Side-chain chemistry at a nanobody interface with a sulfur carrier protein

The site on the molybdopterin synthase sulfur carrier subunit from Burkholderiales posed a mixed chemical problem. Aromatic and aliphatic side chains lay beside charged arginines and a tail rich in proline and glycine, so a binding nanobody faced nonpolar surface, charge and exposed backbone together. All structures described here, and every gain, loss or lack of change, were computed rather than measured.

Target sequence: MQVNLRFFASLREALGAQRQLELPEGATVAQARQTLIDLGDPYASVLAADRAVRAALNQQVCEGGAILSHGDELAFFPPVTGG

Starting nanobody sequence: EVQLVESGGGVVQPGGSLRLSCAASGFTFSTYQMSWVRQAPGKGPEWVSSIMDDPDYTLYADSVKGRFTISRDNSKNTLYLQMNSLRPEDTALYYCAKESDEPGSPSWYSSQGTLVTVSS

In silico complex, binder last:
Amino acid sequence: MQVNLRFFASLREALGAQRQLELPEGATVAQARQTLIDLGDPYASVLAADRAVRAALNQQVCEGGAILSHGDELAFFPPVTGG
Amino acid sequence: EVQLVESGGGVVQPGGSLRLSCAASGFTFSTYQMSWVRQAPGKGPEWVSSIMDDPDYTLYADSVKGRFTISRDNSKNTLYLQMNSLRPEDTALYYCAKESDEPGSPSWYSSQGTLVTVSS
């Protein structure tokens, strides 16, 4: 299945505004992030598992366990937490 | 230097409305994700809403969805929060926040905020 990735703000600068990503059927948001990491830099460094990155699925904030469907829009963006 | 100055808070009855503003300076406003965060007395910070460098991409906490609207005017370097159907649990000090310049770093907040009190 194919998902449409969006990257915003500082992630957009590092990774580009958008791309498509091919994933196995039933893949999760966490698996999509790991697939990007496995492509290597710049994804590996920007999206590394220890980095605070948030996700939204079809403009709804989501957790890593959310299930993806073909044609979904998946956005990654920096969190607004702590200060 | 980065400055964020909030305004528009006040005392309002349940069901009322307020519009918050945040004047920004010291950075290129249009390229940053901006957010509203609130802190009720004795509680930790709670994310309320975010708007991306694309102003049409907005996100809301479930507790405010359908009642609050985030917007920005990049020509005035100003972030807004329209709050409708206010409830006592919305009582908090509201801060605007700028995303950090580096992924994974804490967001930048002013120390001021604007107080919203919802009570009968």

Residues were numbered sequentially along each chain, without an antibody numbering scheme. In the starting model, binder M52, Y57 and L59 covered a patch around the target's strand residues F8 and F77, while binder D53 and D54 paired with target R12 and R6, respectively. In each trial, a script made substitutions in the best design so far, called the parent.

Trial 1 made Y57L, replacing a tyrosine that rested against target F8, Q59 and A75. The variant scored far below the parent. It could not be placed reliably on the target, which suggested that a branched leucine was a poor substitute for the broad aromatic ring.

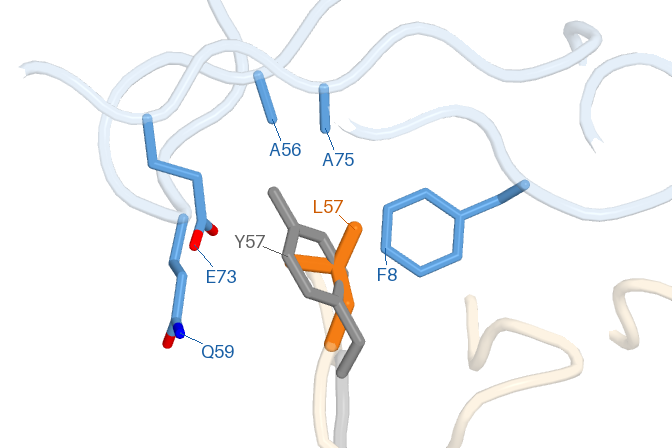
Y57L is shown with the old side chain in gray, the new one in orange, and target F8, A56, Q59, E73 and A75 in blue. Only one of the repeated predictions is pictured each time, with dashes for its possible hydrogen bonds; some don't hold up in repeat predictions, and the text doesn't count them.

Trial 2 combined E99F, S107H and Y109L. Binder E99 had touched target A9 and P78 and hydrogen-bonded to S10, binder S107 had engaged target P79 and V80, and binder Y109 had covered target G82 and G83. This design scored below the parent. The phenylalanine lay against target P78, P79 and V80 and the histidine against T81, while the leucine found no steady partner. Lost polar contacts may have outweighed the new packing, although binder D101 picked up a bond to target S10.

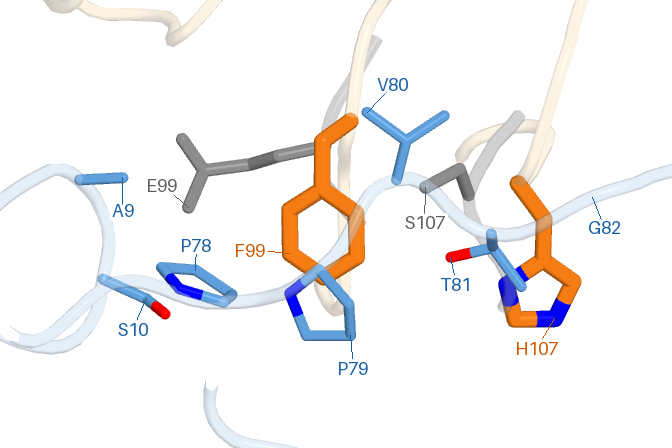
E99F and S107H are shown with target A9, S10 and P78 through G82.

In trial 3, S35I, M52V and G104N altered residues that had, respectively, touched target V80, covered target F8 and F77, and grazed target A52. The combination scored below the parent. The isoleucine kept target V80, and the asparagine bonded to the backbone of target D50 and A52, but the valine reached only F8. Shortening the methionine was a plausible cost, though it was not tested alone.

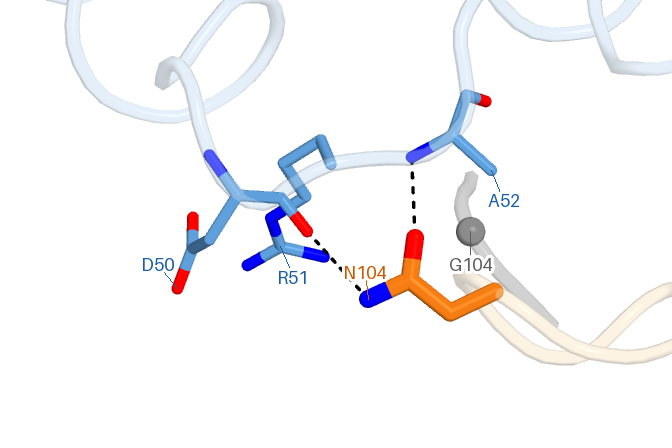
G104N is shown beside target D50, R51 and A52.

Trial 4 introduced T31D at a position that only brushed target A9. It scored about level with the parent and was not retained. The aspartate remained equally peripheral, probably leaving its charge in solvent.

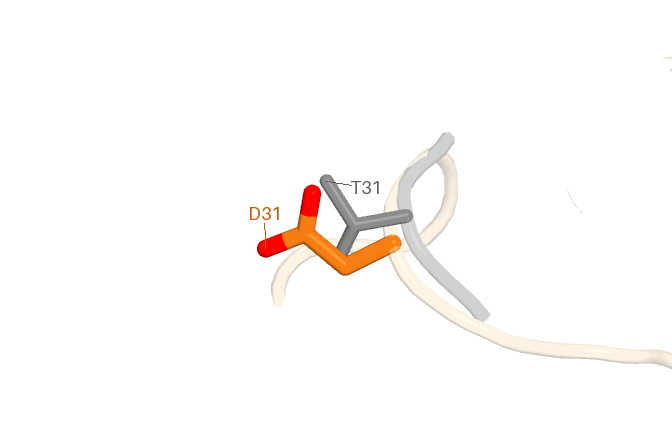
T31D is shown with no target residue close enough to be drawn.

Q33V, in trial 5, replaced a glutamine that hydrogen-bonded to the backbone of target P78. The variant scored roughly the same as the parent, which stayed in place. Valine contacted target P78 and V80, and binder S100 gained a backbone bond with target P79, but binder E99 lost its bond to the backbone of target S10. These gains and losses may have cancelled.

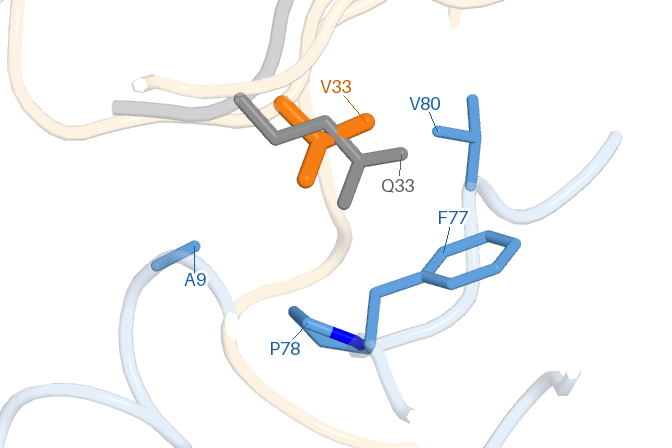
Q33V is shown among target A9, F77, P78 and V80.

Trial 6 tested E99M, removing the glutamate that touched target A9 and P78 and bonded to both the side chain and backbone of S10. The result scored below the parent. Methionine reached only target V80, and binder Q33 and D53 also lost their bonds to the target backbone. The carboxylate therefore seemed to help position its neighbours, through hydrogen bonds that a nonpolar chain could not supply.

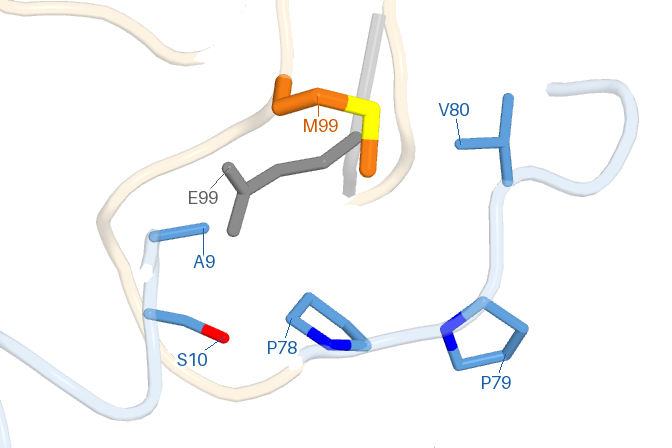
E99M is shown with target A9, S10, P78, P79 and V80.

In trial 7, T58G removed a side chain in marginal contact with target Q59. The design scored on a par with the parent and was set aside. Glycine stayed just as marginal, suggesting that the threonine contributed little despite lying between two interface residues.

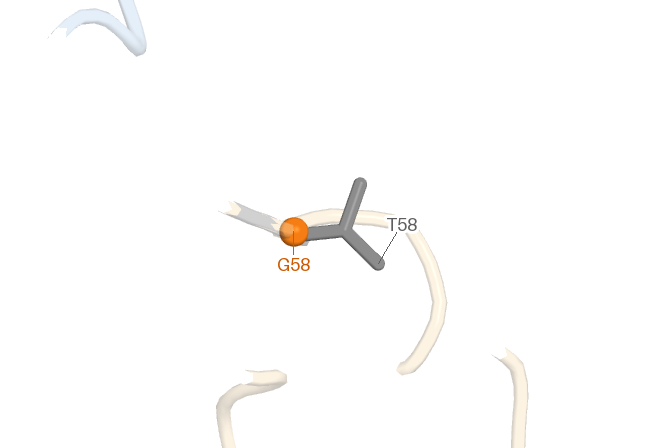
T58G is shown without target residues, none being near enough to draw.

Trial 8 joined M52A, G104Y and S107I. The methionine had covered target F8 and F77, the glycine had skirted target A52, and the serine had bonded to the backbone of target P79 and touched V80. Together they scored far below the parent, and no dependable binding geometry emerged. A gap over the phenylalanines or crowding from the larger residues could have been responsible.

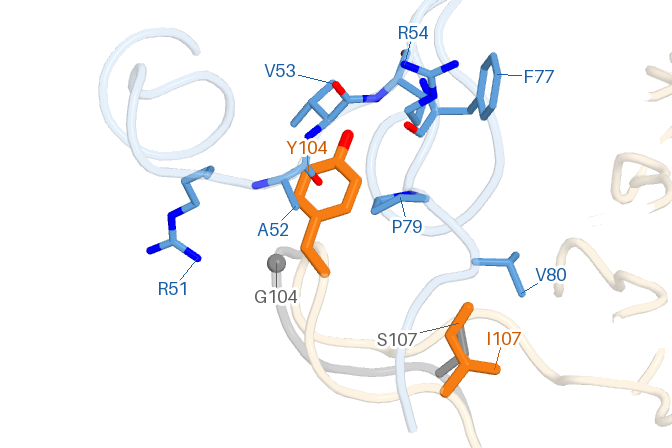
G104Y and S107I are shown with the variant laid onto the earlier design's pose, near target R51, A52, F77, P79 and V80.

Trial 9 made D53A at the aspartate that formed a salt bridge with target R12 and a hydrogen bond to the backbone of target A9. This single substitution scored far below the parent and left the complex without a trustworthy model. Alanine could make neither interaction, so the aspartate probably served as an anchor.

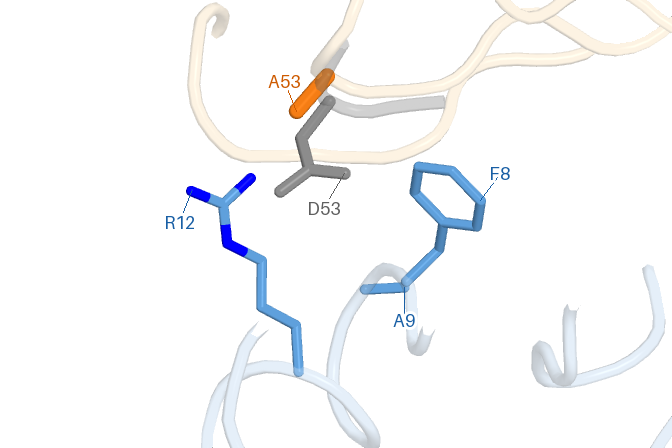
D53A is shown next to target F8, A9 and R12.

Y57E, P103I and S107G came together in trial 10. The tyrosine had lain against target F8, Q59 and A75, the proline's backbone had bonded to target R51, and the serine had engaged target P79 and V80. The variant scored far below the parent, with no reliable placement. Putting a charge on a largely nonpolar patch was a likely liability, although the other substitutions could have contributed.

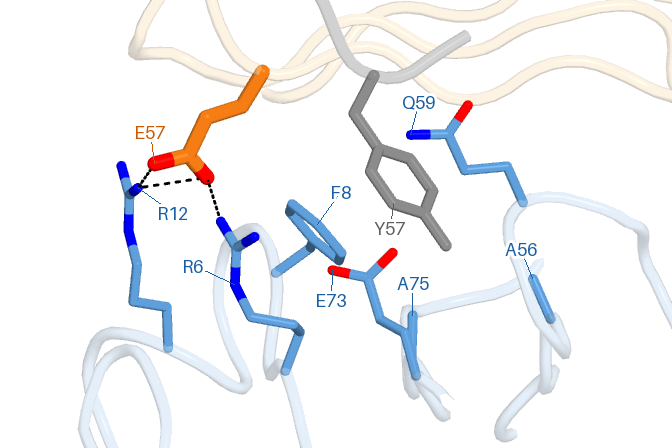
Y57E is shown with target residues including R6, F8, Q59, E73 and A75.

Trial 11 combined Q33M, E99F and G104Y, whose original residues had bonded to target P78, bonded to target S10 and grazed target A52, respectively. It scored below the parent. The methionine met target A9 and F77, the phenylalanine met P78 through V80, and the tyrosine met R51 and the backbone of V46. Binder D53 lost its bond to target A9, and binder Y109 left the tail. The decline echoed E99M, consistent with a cost for removing the glutamate.

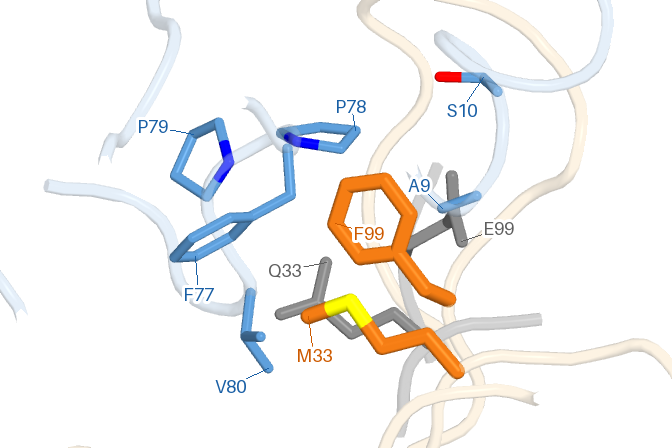
E99F and Q33M are shown with target A9, S10 and F77 through V80.

Trial 12 introduced D56N, L59E and E99K. The aspartate had scarcely reached target Q59, the leucine had nestled among target A56, Q59, V61 and F77, and the glutamate had bonded to target S10. The design scored far below the parent, and its position on the target was uncertain. Burying a carboxylate at binder position 59 and reversing the charge at 99 were both plausible causes.

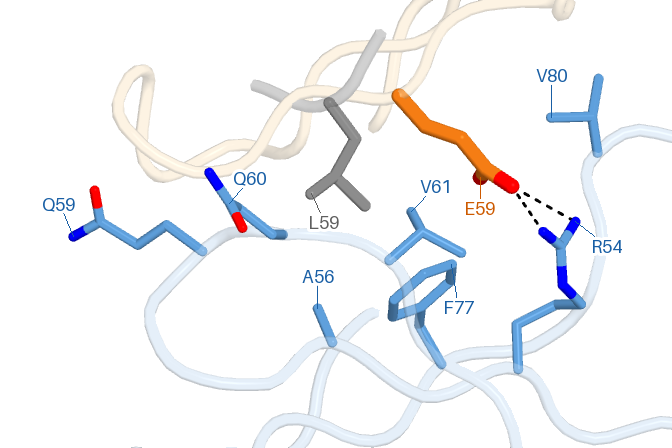
L59E is shown among target residues including A56, Q59, V61 and F77.

In trial 13, P103H replaced the proline whose backbone bonded to target R51. The variant scored above the parent and took its place. Histidine itself made no persistent target contact, but binder E102 gained a salt bridge with target R51, and binder D53 settled against target A9. The benefit appeared indirect, perhaps because removing proline's constraint let the loop rearrange.

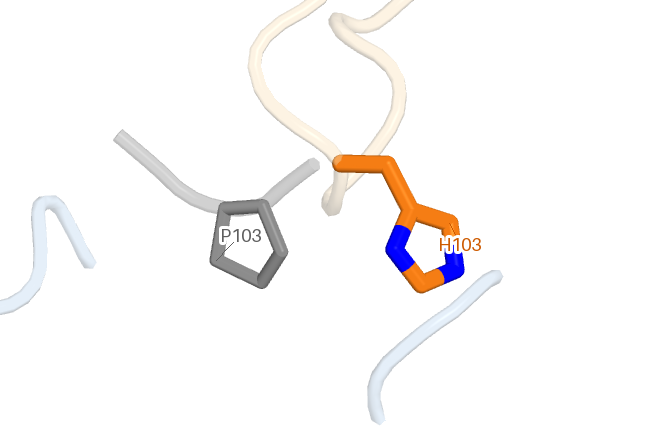
P103H is shown with the old binder laid onto the new pose and no target residue close enough to draw.

Trial 14 made Y57F in this new parent, deleting the hydroxyl from the ring that touched target F8, Q59 and A75. It scored below the parent. Phenylalanine kept those partners and added target A56, so the contacts did not explain the decline.

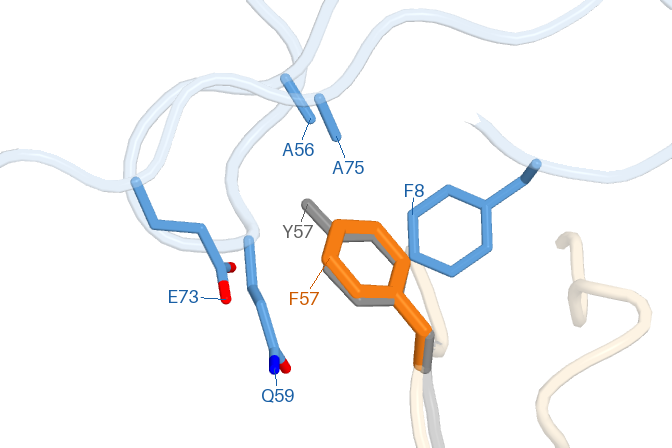
Y57F is shown against target F8, A56, Q59, E73 and A75.

Trial 15 tested Q33M alone, where the parent's glutamine bonded to the backbone of target P78 and touched V80. Scoring above the parent, this substitution was carried forward with P103H. Methionine lay against target F77 and P78, and that packing apparently more than repaid the lost hydrogen bond. Its reach to target F77 may have distinguished it from the shorter valine, although valine was tested in an earlier parent.

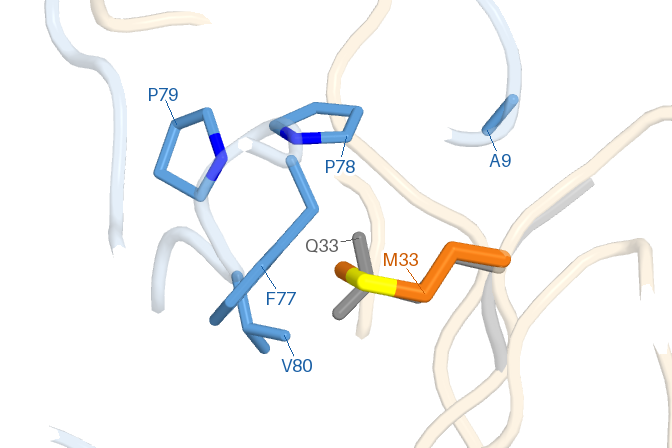
Q33M is shown with target A9 and F77 through V80.

Trial 16 combined T31S, Y32K and S107G. In this parent, the threonine and tyrosine only brushed target A9, and the serine now only grazed target T81. The design scored above the parent, and all three substitutions were kept. Binder S31 lightly touched target A9, S10 and E13, while binder K32 and G107 remained as peripheral as their predecessors. These contacts offered no clear explanation, and no single substitution could be credited.

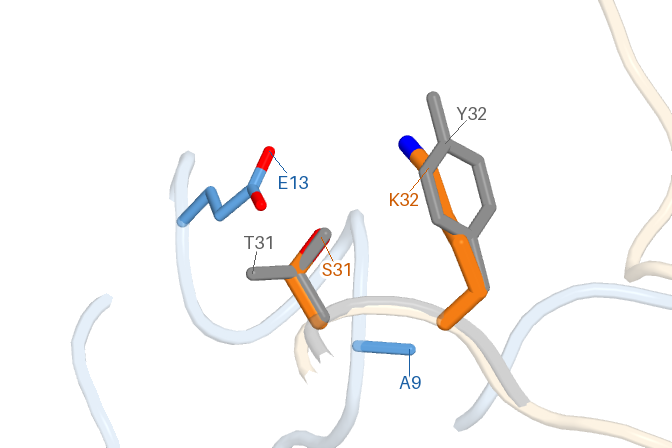
T31S and Y32K are shown near target A9 and E13.

The best design overall carried T31S, Y32K, Q33M, P103H and S107G. It scored far above the starting nanobody, and its interface was predicted with confidence.

Final nanobody sequence: EVQLVESGGGVVQPGGSLRLSCAASGFTFSSKMMSWVRQAPGKGPEWVSSIMDDPDYTLYADSVKGRFTISRDNSKNTLYLQMNSLRPEDTALYYCAKESDEHGSPGWYSSQGTLVTVSS

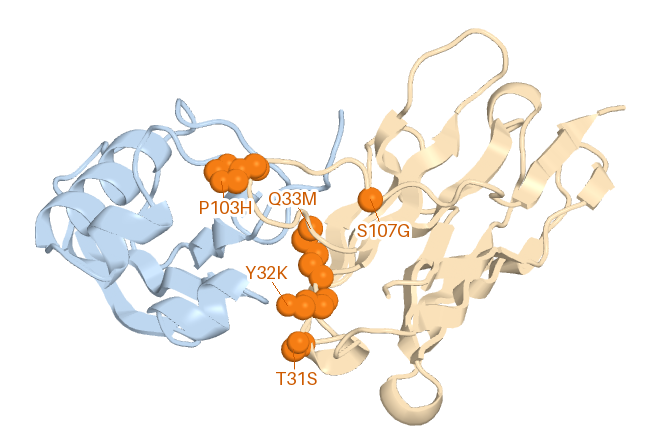
The whole final complex is shown with the target in pale blue, the binder in pale orange and the side chains that differ from the start as orange spheres.

Taken together, the predictions favored a nonpolar centre bordered by specific polar contacts. Binder M33, W47, M52, Y57 and L59 covered the surface around target F8, V61 and F77. Position 33 did best with a long, flexible nonpolar chain, and position 57 preferred tyrosine even to phenylalanine. At the border, the models favored carboxylates at binder position 53, for target R12 and the A9 backbone, and at 99, for target S10. Binder D54 paired with target R6, and binder S100 bonded to target P79 and T81, though these positions, like W47, were never varied.

The predictions left room for change at the periphery, favoring histidine over proline at binder position 103 and the grouping of serine, lysine and glycine at 31, 32 and 107. They argued most clearly against removing the binder's ring at 57 or its carboxylates at 53 and 99. On the weaker evidence of combined substitutions, they also disfavored shortening binder M52 or placing a negative charge at 57 or 59, against the target's nonpolar patch.